A tryptophan on a helical face of the DUF2383 domain-containing protein from Methylobacter is the landmark of this site. A second tryptophan sits one turn away, followed by a stretch of small and aliphatic residues, with charged side chains around the edges.

Target sequence: MHIETLNKLLKDELSSVETYQQVLEKIQEDATLGDAAYITPIYEEHKEAAASLQGQIRNLGGTPSEDSGAWGTWAEIVQGGANMLGKGAALKALQEGEKSGAEDYEEALQESDLPEEARSLIQTKLLPAQQSHIRTLERLLDVAAA

Starting minibinder, 78 residues: SDDDDDDDEDEASDKRFFRRKFVQIGLLIQDYRERLAALKAEGDEEGIAALTEESEDALIDILREIMARLKEIEARER

Modelled complex:
Amino acid sequence: MHIETLNKLLKDELSSVETYQQVLEKIQEDATLGDAAYITPIYEEHKEAAASLQGQIRNLGGTPSEDSGAWGTWAEIVQGGANMLGKGAALKALQEGEKSGAEDYEEALQESDLPEEARSLIQTKLLPAQQSHIRTLERLLDVAAA
Amino acid sequence: SDDDDDDDEDEASDKRFFRRKFVQIGLLIQDYRERLAALKAEGDEEGIAALTEESEDALIDILREIMARLKEIEARER
């Protein structure tokens, strides 16, 4: 039960890693976004979040998921849709993904018997990081609109 | 009821849903490109900004529908 919850969160993070990688490749290709300095740290934080969740799952005796599952579709849609409309659409799509991930973290925290170490990881590191990503993307969107 | 029958209907329903959404996104991109080219030819910067915002909002609405279905599919695997 708790392994399934943590693996759901891990799949979210693996999808985020894939999605940010594709957006960064588009930025490098187009040279028009100019936001790589702000987006690369977010990409790295999603990689760290995935590694942390993998460690928690192993510590609880589970087997970490190796792929994003159904959420691999999300990364493909951002690649084929949002990136094709330009920088603003890509940033908005990334932010929607971040908001969905934050909701999933908040939902996990409502589980009364979530192991304390996993609860602490989410409360003190993963959810705050997700919320910070949302704010950073909002600032990038504000600059793009100006 | 038969689990195979239920799985087949859910999978077929999911396939129809995603096909419809991919078509919607493709039409959105095509409409955006055509209208953008016309506005650029006119030098209509206000029109370009309005089109861009309209197109972004439309895409995000579609993405939110896709996201909701992905969460629904994830819930069925329990």

The binder meets the target mainly through its second helix, with some help from the first. Every structure and binding outcome here comes from prediction, and none has been measured. Each round mutates the parent sequence, meaning the best binder so far, and mutations carry forward only if they improve on it.

## Round 1: Glu56→Gln + Lys71→His

There is reason to expect that Glu56→Gln + Lys71→His makes binding weaker. Both positions lie on the binder's second helix. Gln56 trades a salt bridge with target Lys92 for a hydrogen bond. His71 keeps the contacts with target Trp71 and Ser100 but loses the salt bridges to Glu103 and Asp104. Lost charge pairing is the likely cost, though we can't divide it between the mutations.

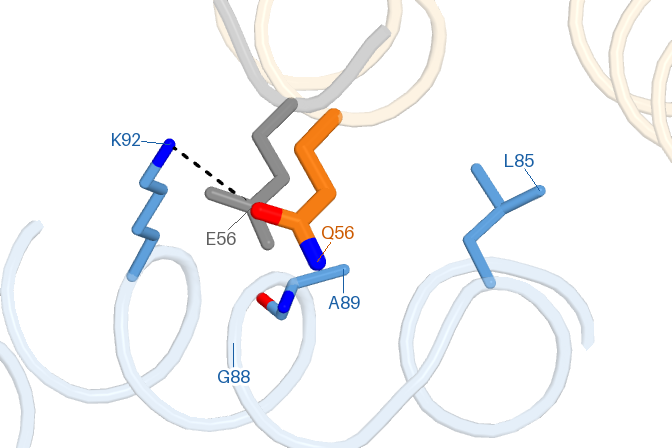
Glu56→Gln, with the old side chain in gray, the new one in orange, and target Leu85, Gly88, Ala89 and Lys92 in blue. Dashes in these pictures mark polar contacts in a single prediction; the text goes by what most predictions agree on, which may be fewer bonds.

## Round 2: Glu56→Met

Introduced into this binder, Glu56→Met is predicted to impair binding severely. The glutamate lies against target Gly88 and Ala89 while pairing with Lys92. Methionine cannot supply that charge, which may explain the drop, but the variant has no reliable bound structure to inspect.

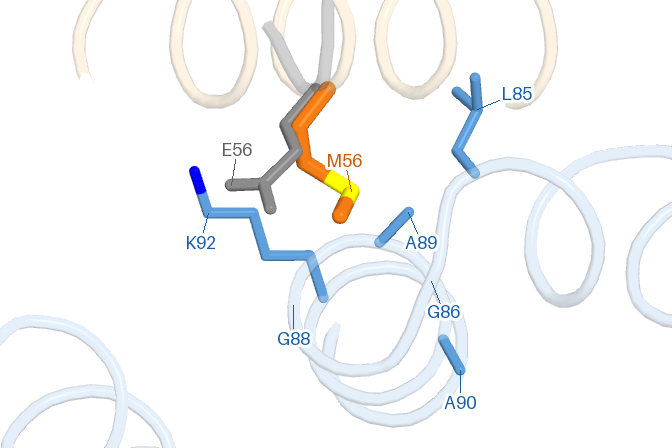
Glu56→Met, overlaid on the parent's pose, near target Gly88, Ala89 and Lys92.

## Round 3: Ile29→Thr

For the Ile29→Thr variant, we'd expect weaker binding than the parent sequence's. From the first helix, isoleucine reaches target Gly81, Met84 and Leu85, whereas threonine reaches only Met84. Binder Leu59 and Glu74 also lose touch with target Ala82 and Lys8, respectively. A hydroxyl may be poorly suited to this greasy patch.

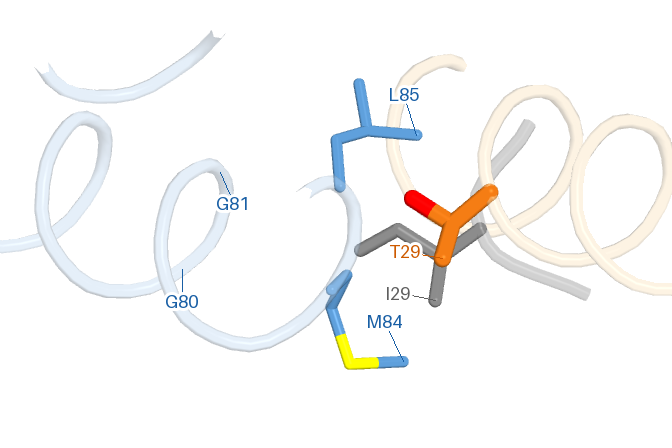
Ile29→Thr beside target Gly81, Met84 and Leu85.

## Round 4: Arg64→Phe

Here the variant is Arg64→Phe, and its predicted binding is far weaker than the parent's. Arg64, on the second helix, forms a salt bridge with target Glu96 that phenylalanine cannot replace. That loss is a plausible cause, although the variant can't be placed on the target with confidence.

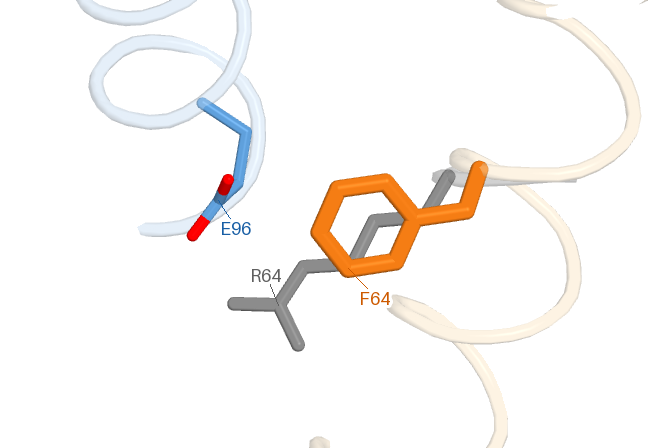
Arg64→Phe opposite target Glu96.

## Round 5: Leu70→Tyr

When Leu70→Tyr enters the parent sequence, modelled binding weakens. Late in the second helix, leucine rests on target Ala70 and Trp71. Tyrosine keeps Ala70 but leaves Trp71 and hydrogen-bonds to target Thr73. Contacts shift elsewhere too, with binder Ile29 losing target Leu85 and binder Ile66 losing target Ile77. The larger ring seems to change how the helices sit.

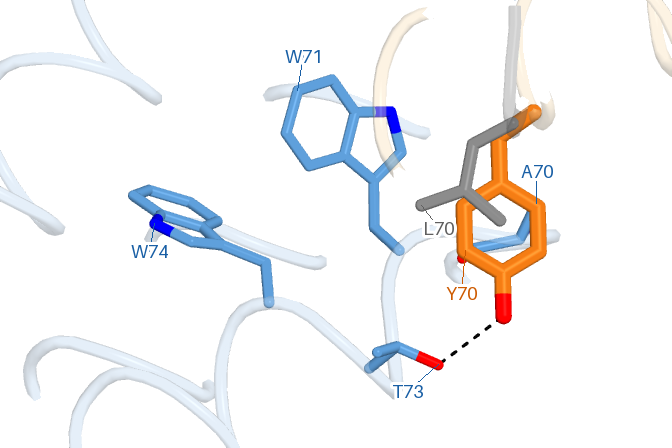
Leu70→Tyr among target Ala70, Trp71, Thr73 and Trp74.

## Round 6: Glu56→Arg

Glu56→Arg greatly weakens predicted binding. Arginine still touches target Gly88 and Ala89, but the bridge to Lys92 is gone, and binder Arg64 now sits near that like-charged lysine. The substitutions at 56 suggest that pairing with Lys92 matters: the glutamine variant retains a hydrogen bond to it and suffers least.

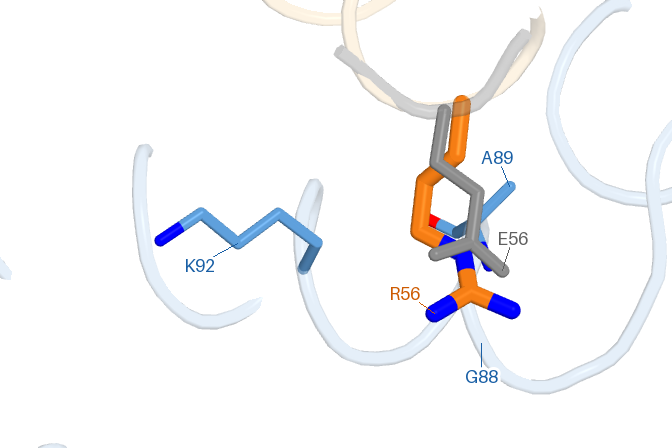
Glu56→Arg near target Gly88, Ala89 and Lys92.

## Round 7: Leu59→Phe

There is reason to expect stronger binding from Leu59→Phe. At this second-helix position, leucine contacts target Ala82 and Leu85. Phenylalanine spans Gly81, Leu85 and Ala89, and neighbouring binder Ile60 picks up target Ala93. Glycine and alanine leave shallow hollows on a helix surface, which the flat ring probably fills better. Phe59 joins the parent sequence.

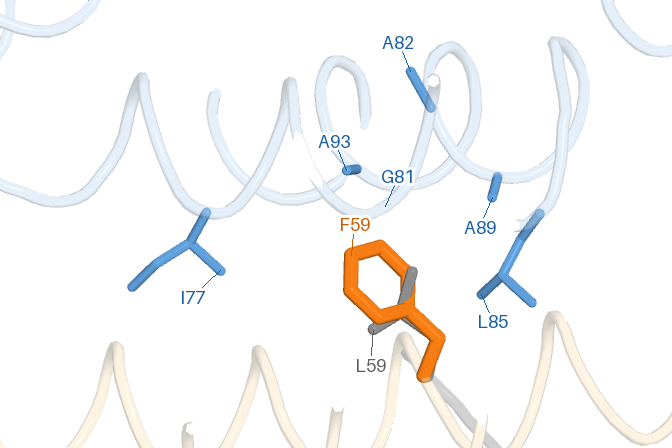
Leu59→Phe with target Gly81, Ala82, Leu85 and Ala89.

## Round 8: Leu70→Glu

In this binder, Leu70→Glu is predicted to impair binding severely. No dependable complex emerges, so the new contacts are unknown. Leucine covers target Ala70 and Trp71, and burying a carboxylate there would presumably strip away its water without offering a countercharge.

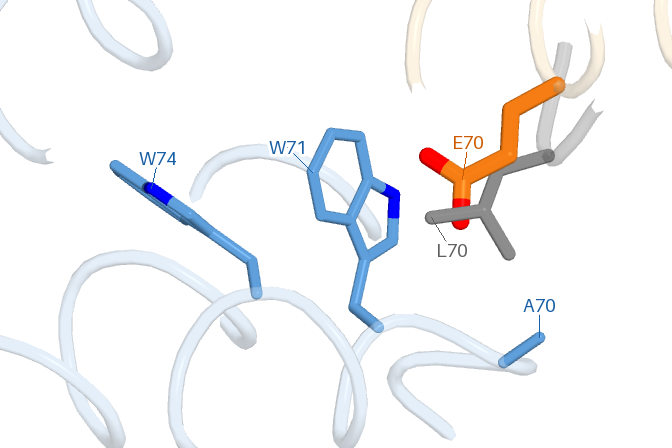
Leu70→Glu beside target Ala70, Trp71 and Trp74.

## Round 9: Met67→Glu

For Met67→Glu, we'd expect binding far weaker than the parent's. This second-helix methionine nestles among target Trp71, Trp74, Glu96 and Ser100. Glutamate touches the same residues and even hydrogen-bonds to Ser100, but it puts negative charge beside Glu96, which also loses contact with binder Ile60. Repulsion and charge burial probably outweigh the new bond.

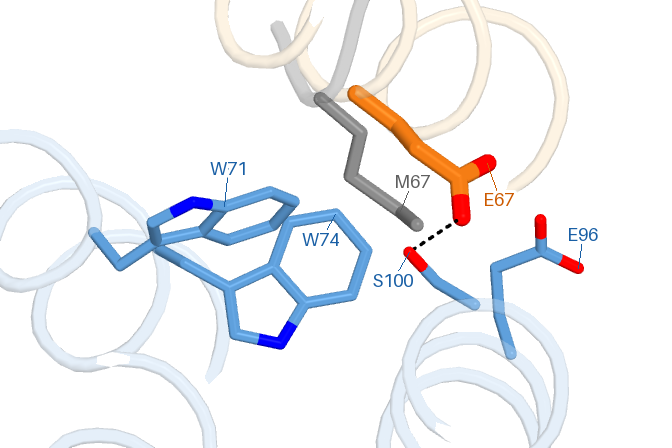
Met67→Glu amid target Trp71, Trp74, Glu96 and Ser100.

## Round 10: Phe22→Arg

The variant assessed here is Phe22→Arg, and its computed binding is stronger than the parent's. Phe22, on the first helix, touches target Ile77 in the starting design but has no consistent partner in the current parent. Arginine reaches target Glu76, apparently turning an idle position into a useful salt bridge. Arg22 carries forward alongside Phe59.

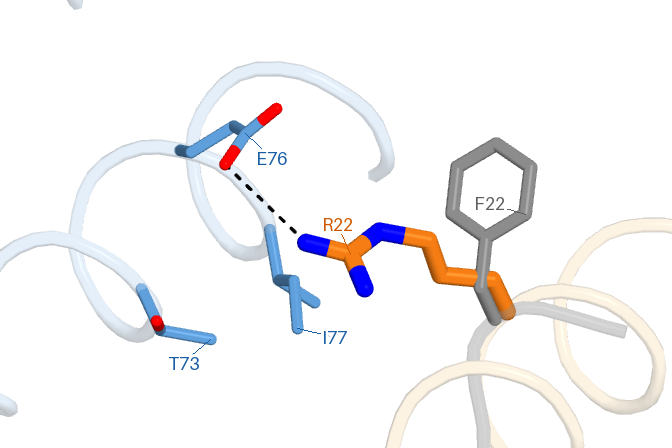
Phe22→Arg near target Thr73, Glu76 and Ile77.

## Round 11: Ile66→Leu

When Ile66→Leu is introduced, predicted binding is essentially unchanged. From the second helix, leucine keeps the contact with target Ile77 and adds Trp74, while binder Arg78 settles against target Glu4. Either aliphatic shape appears to serve, and extra contacts need not bring a benefit. The parent keeps Ile66.

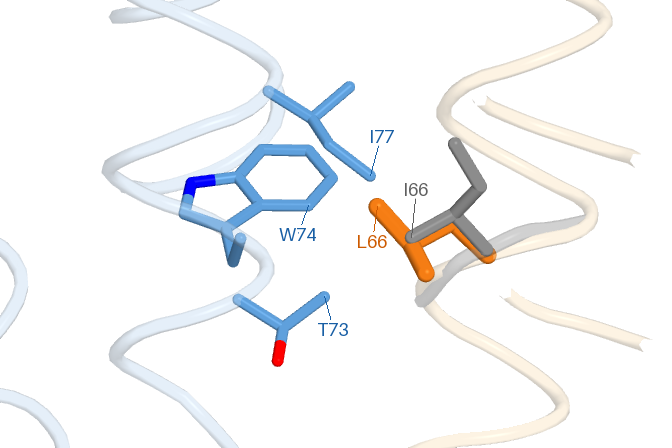
Ile66→Leu beside target Thr73, Trp74 and Ile77.

## Round 12: Arg78→Lys

Arg78→Lys leaves expected binding about the same. Both side chains only graze target Glu4 from the binder's terminal loop, so this charge-preserving swap probably has little to disturb. It isn't kept.

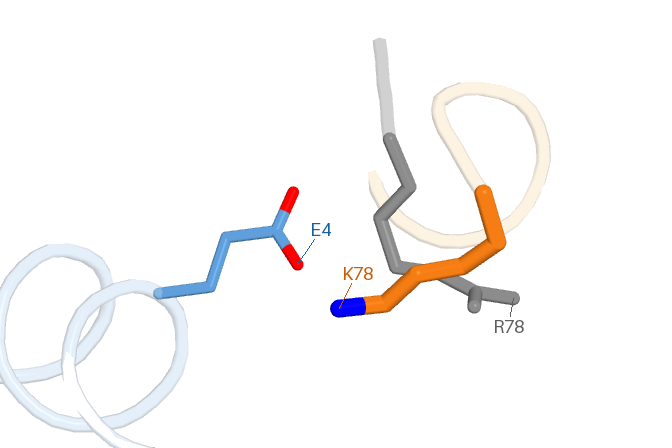
Arg78→Lys near target Glu4.

## Round 13: Ile66→Asn + Leu70→Glu

There is reason to expect that Ile66→Asn + Leu70→Glu makes binding much weaker. Asn66 stays on target Ile77 and hydrogen-bonds to Thr73. Glu70 keeps target Trp71 and bonds to the Gly72 backbone, but gives up Ala70 and Trp74. Binder Met67 also loses target Trp74 and Ser100. Polar bonds seem a poor exchange for this nonpolar packing. Leu70→Glu alone already fares very badly, so the asparagine's share is unclear.

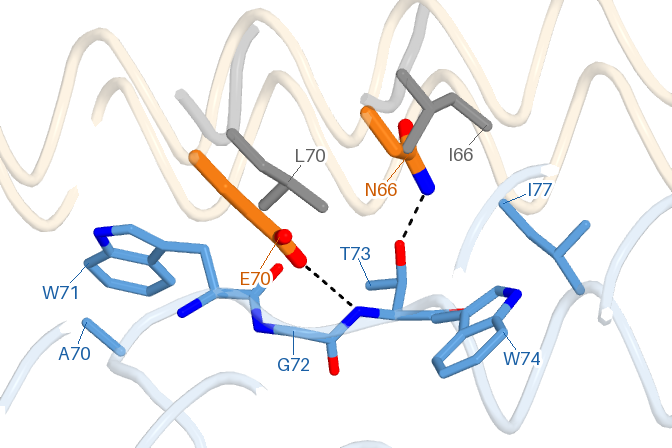
Ile66→Asn + Leu70→Glu with target Trp71, Gly72, Thr73, Trp74 and Ile77.

## Round 14: Phe59→Trp

Placed in this binder, Phe59→Trp impairs predicted binding. Tryptophan retains phenylalanine's partners, adds target Ile77, Val78 and Ala93, and hydrogen-bonds to the Ala89 backbone. Binder Ile60, however, loses target Ala93. The contacts don't readily explain the result, but the leucine, phenylalanine and tryptophan series suggests a size optimum that the indole overshoots.

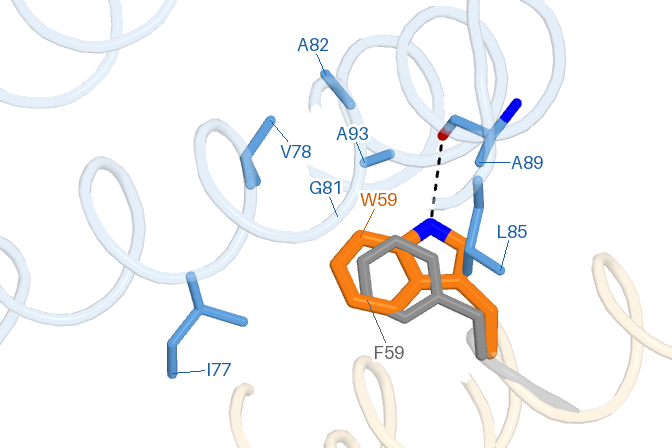
Phe59→Trp among target Ile77, Val78, Gly81, Leu85, Ala89 and Ala93.

## Round 15: Ile66→Leu + Glu74→Trp

For Ile66→Leu + Glu74→Trp, we'd expect weaker binding than the parent's. Leu66 again touches target Trp74 and Ile77. Near the end of the second helix, binder Glu74 lies against target Lys8 and close to the like-charged Asp12, while its replacement contacts Lys8 and Lys11. Since Ile66→Leu alone is neutral, suspicion falls on the new tryptophan. Perhaps an acid suits these lysines better, despite the nearby aspartate.

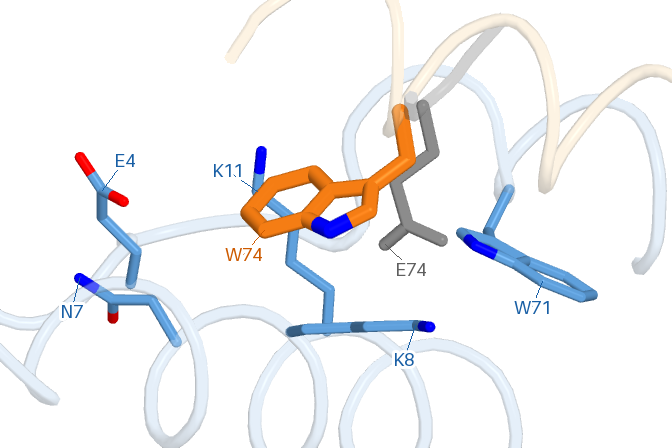
Glu74→Trp near target Glu4, Asn7, Lys8, Lys11 and Trp71.

## Round 16: Ile29→Gly + Arg78→Gln

This time the variant is Ile29→Gly + Arg78→Gln, and its modelled binding is stronger than the parent's. Gly29 only brushes target Met84 and Leu85, where isoleucine makes steady contact, but binder Leu28 now rests on Leu85. Gln78, like arginine, hardly reaches target Glu4. Removing the side chain at 29 might permit repacking that threonine doesn't, but the contacts offer no firm explanation and neither mutation is tested alone. Both carry forward.

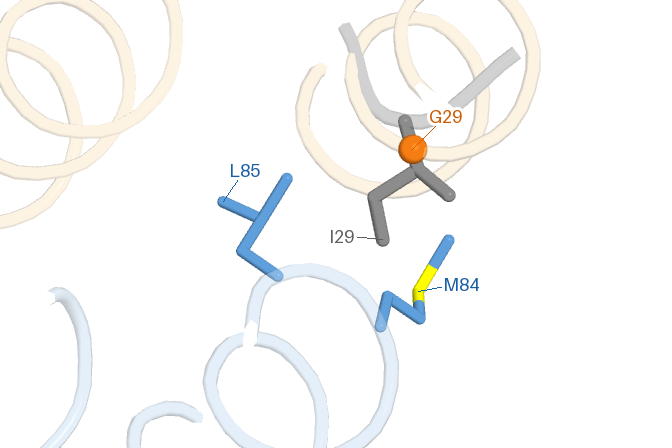
Ile29→Gly opposite target Met84 and Leu85.

## Round 17: Ile60→Val

With Ile60→Val in the parent sequence, predicted binding is essentially unchanged. The shorter second-helix side chain keeps target Lys92 and Glu96 but loses Ala93, while binder Lys71 gains a salt bridge to target Asp104. The Ala93 contact may be dispensable, or the changes may offset each other. Ile60 stays.

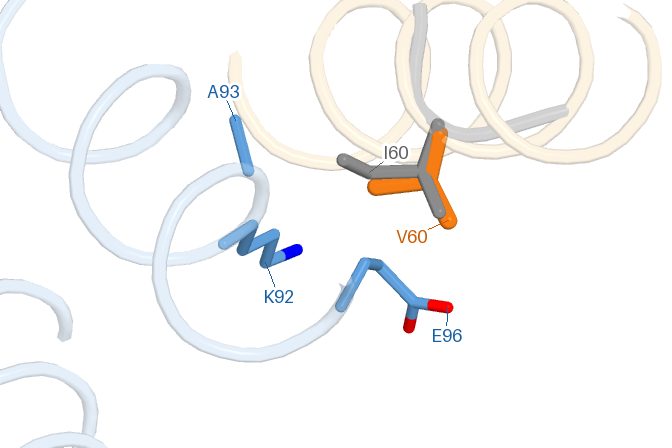
Ile60→Val beside target Lys92, Ala93 and Glu96.

## Round 18: Leu27→Lys + Ile60→Val

Leu27→Lys + Ile60→Val leaves expected binding on par with the parent's. Valine again gives up target Ala93. Position 27, on the first helix, has no lasting target contact as either leucine or lysine, which probably explains why it tolerates a charge. Neither mutation is kept.

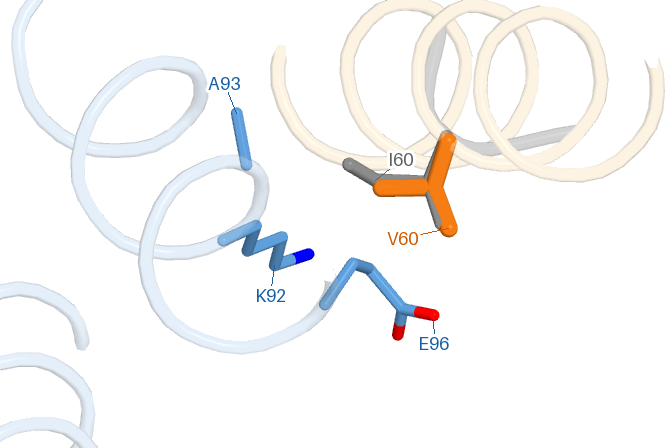
Ile60→Val in the double mutant, with target Lys92, Ala93 and Glu96.

## The best design and what this target wants

The best design comes from round 16 and carries Phe22→Arg + Ile29→Gly + Leu59→Phe + Arg78→Gln. It is predicted to bind far better than the starting design, with a confidently modelled interface.

Final sequence: SDDDDDDDEDEASDKRFFRRKRVQIGLLGQDYRERLAALKAEGDEEGIAALTEESEDAFIDILREIMARLKEIEAREQ

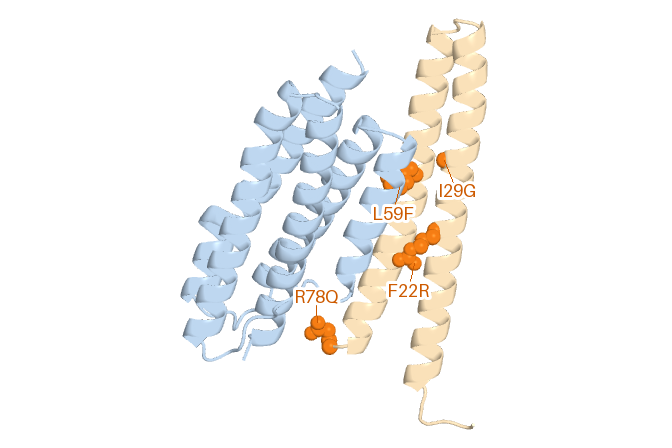
The final complex, with the target in pale blue, the binder in pale orange and the side chains that differ from the start as orange spheres.

The predictions favor a nonpolar stripe along the binder's second helix. Leu63, Ile66, Met67 and Leu70 cover the target's Trp71, Trp74 and Ile77 region, while Phe59 lies over target Gly81, Leu85 and Ala89. Binder positions 60 and 66 accept the similar aliphatic residues tried. On the first helix, Leu28 and Tyr32 add cover for target Leu85.

Around that stripe, the predictions favor complementary charges: binder Glu56 and Asp57 with target Lys92, binder Arg64 with target Glu96, and binder Arg22 with target Glu76. Binder Lys71 also pairs with target Glu103, though neither it nor Asp57 is tested alone.

The changes they disfavor in the binder are acids at 67 or 70, loss of the charges at 56 or 64, threonine at 29, and oversized rings such as tryptophan at 59, tyrosine at 70 and probably tryptophan at 74. On this surface, matching size and charge appears to count for more than adding contacts or hydrogen bonds.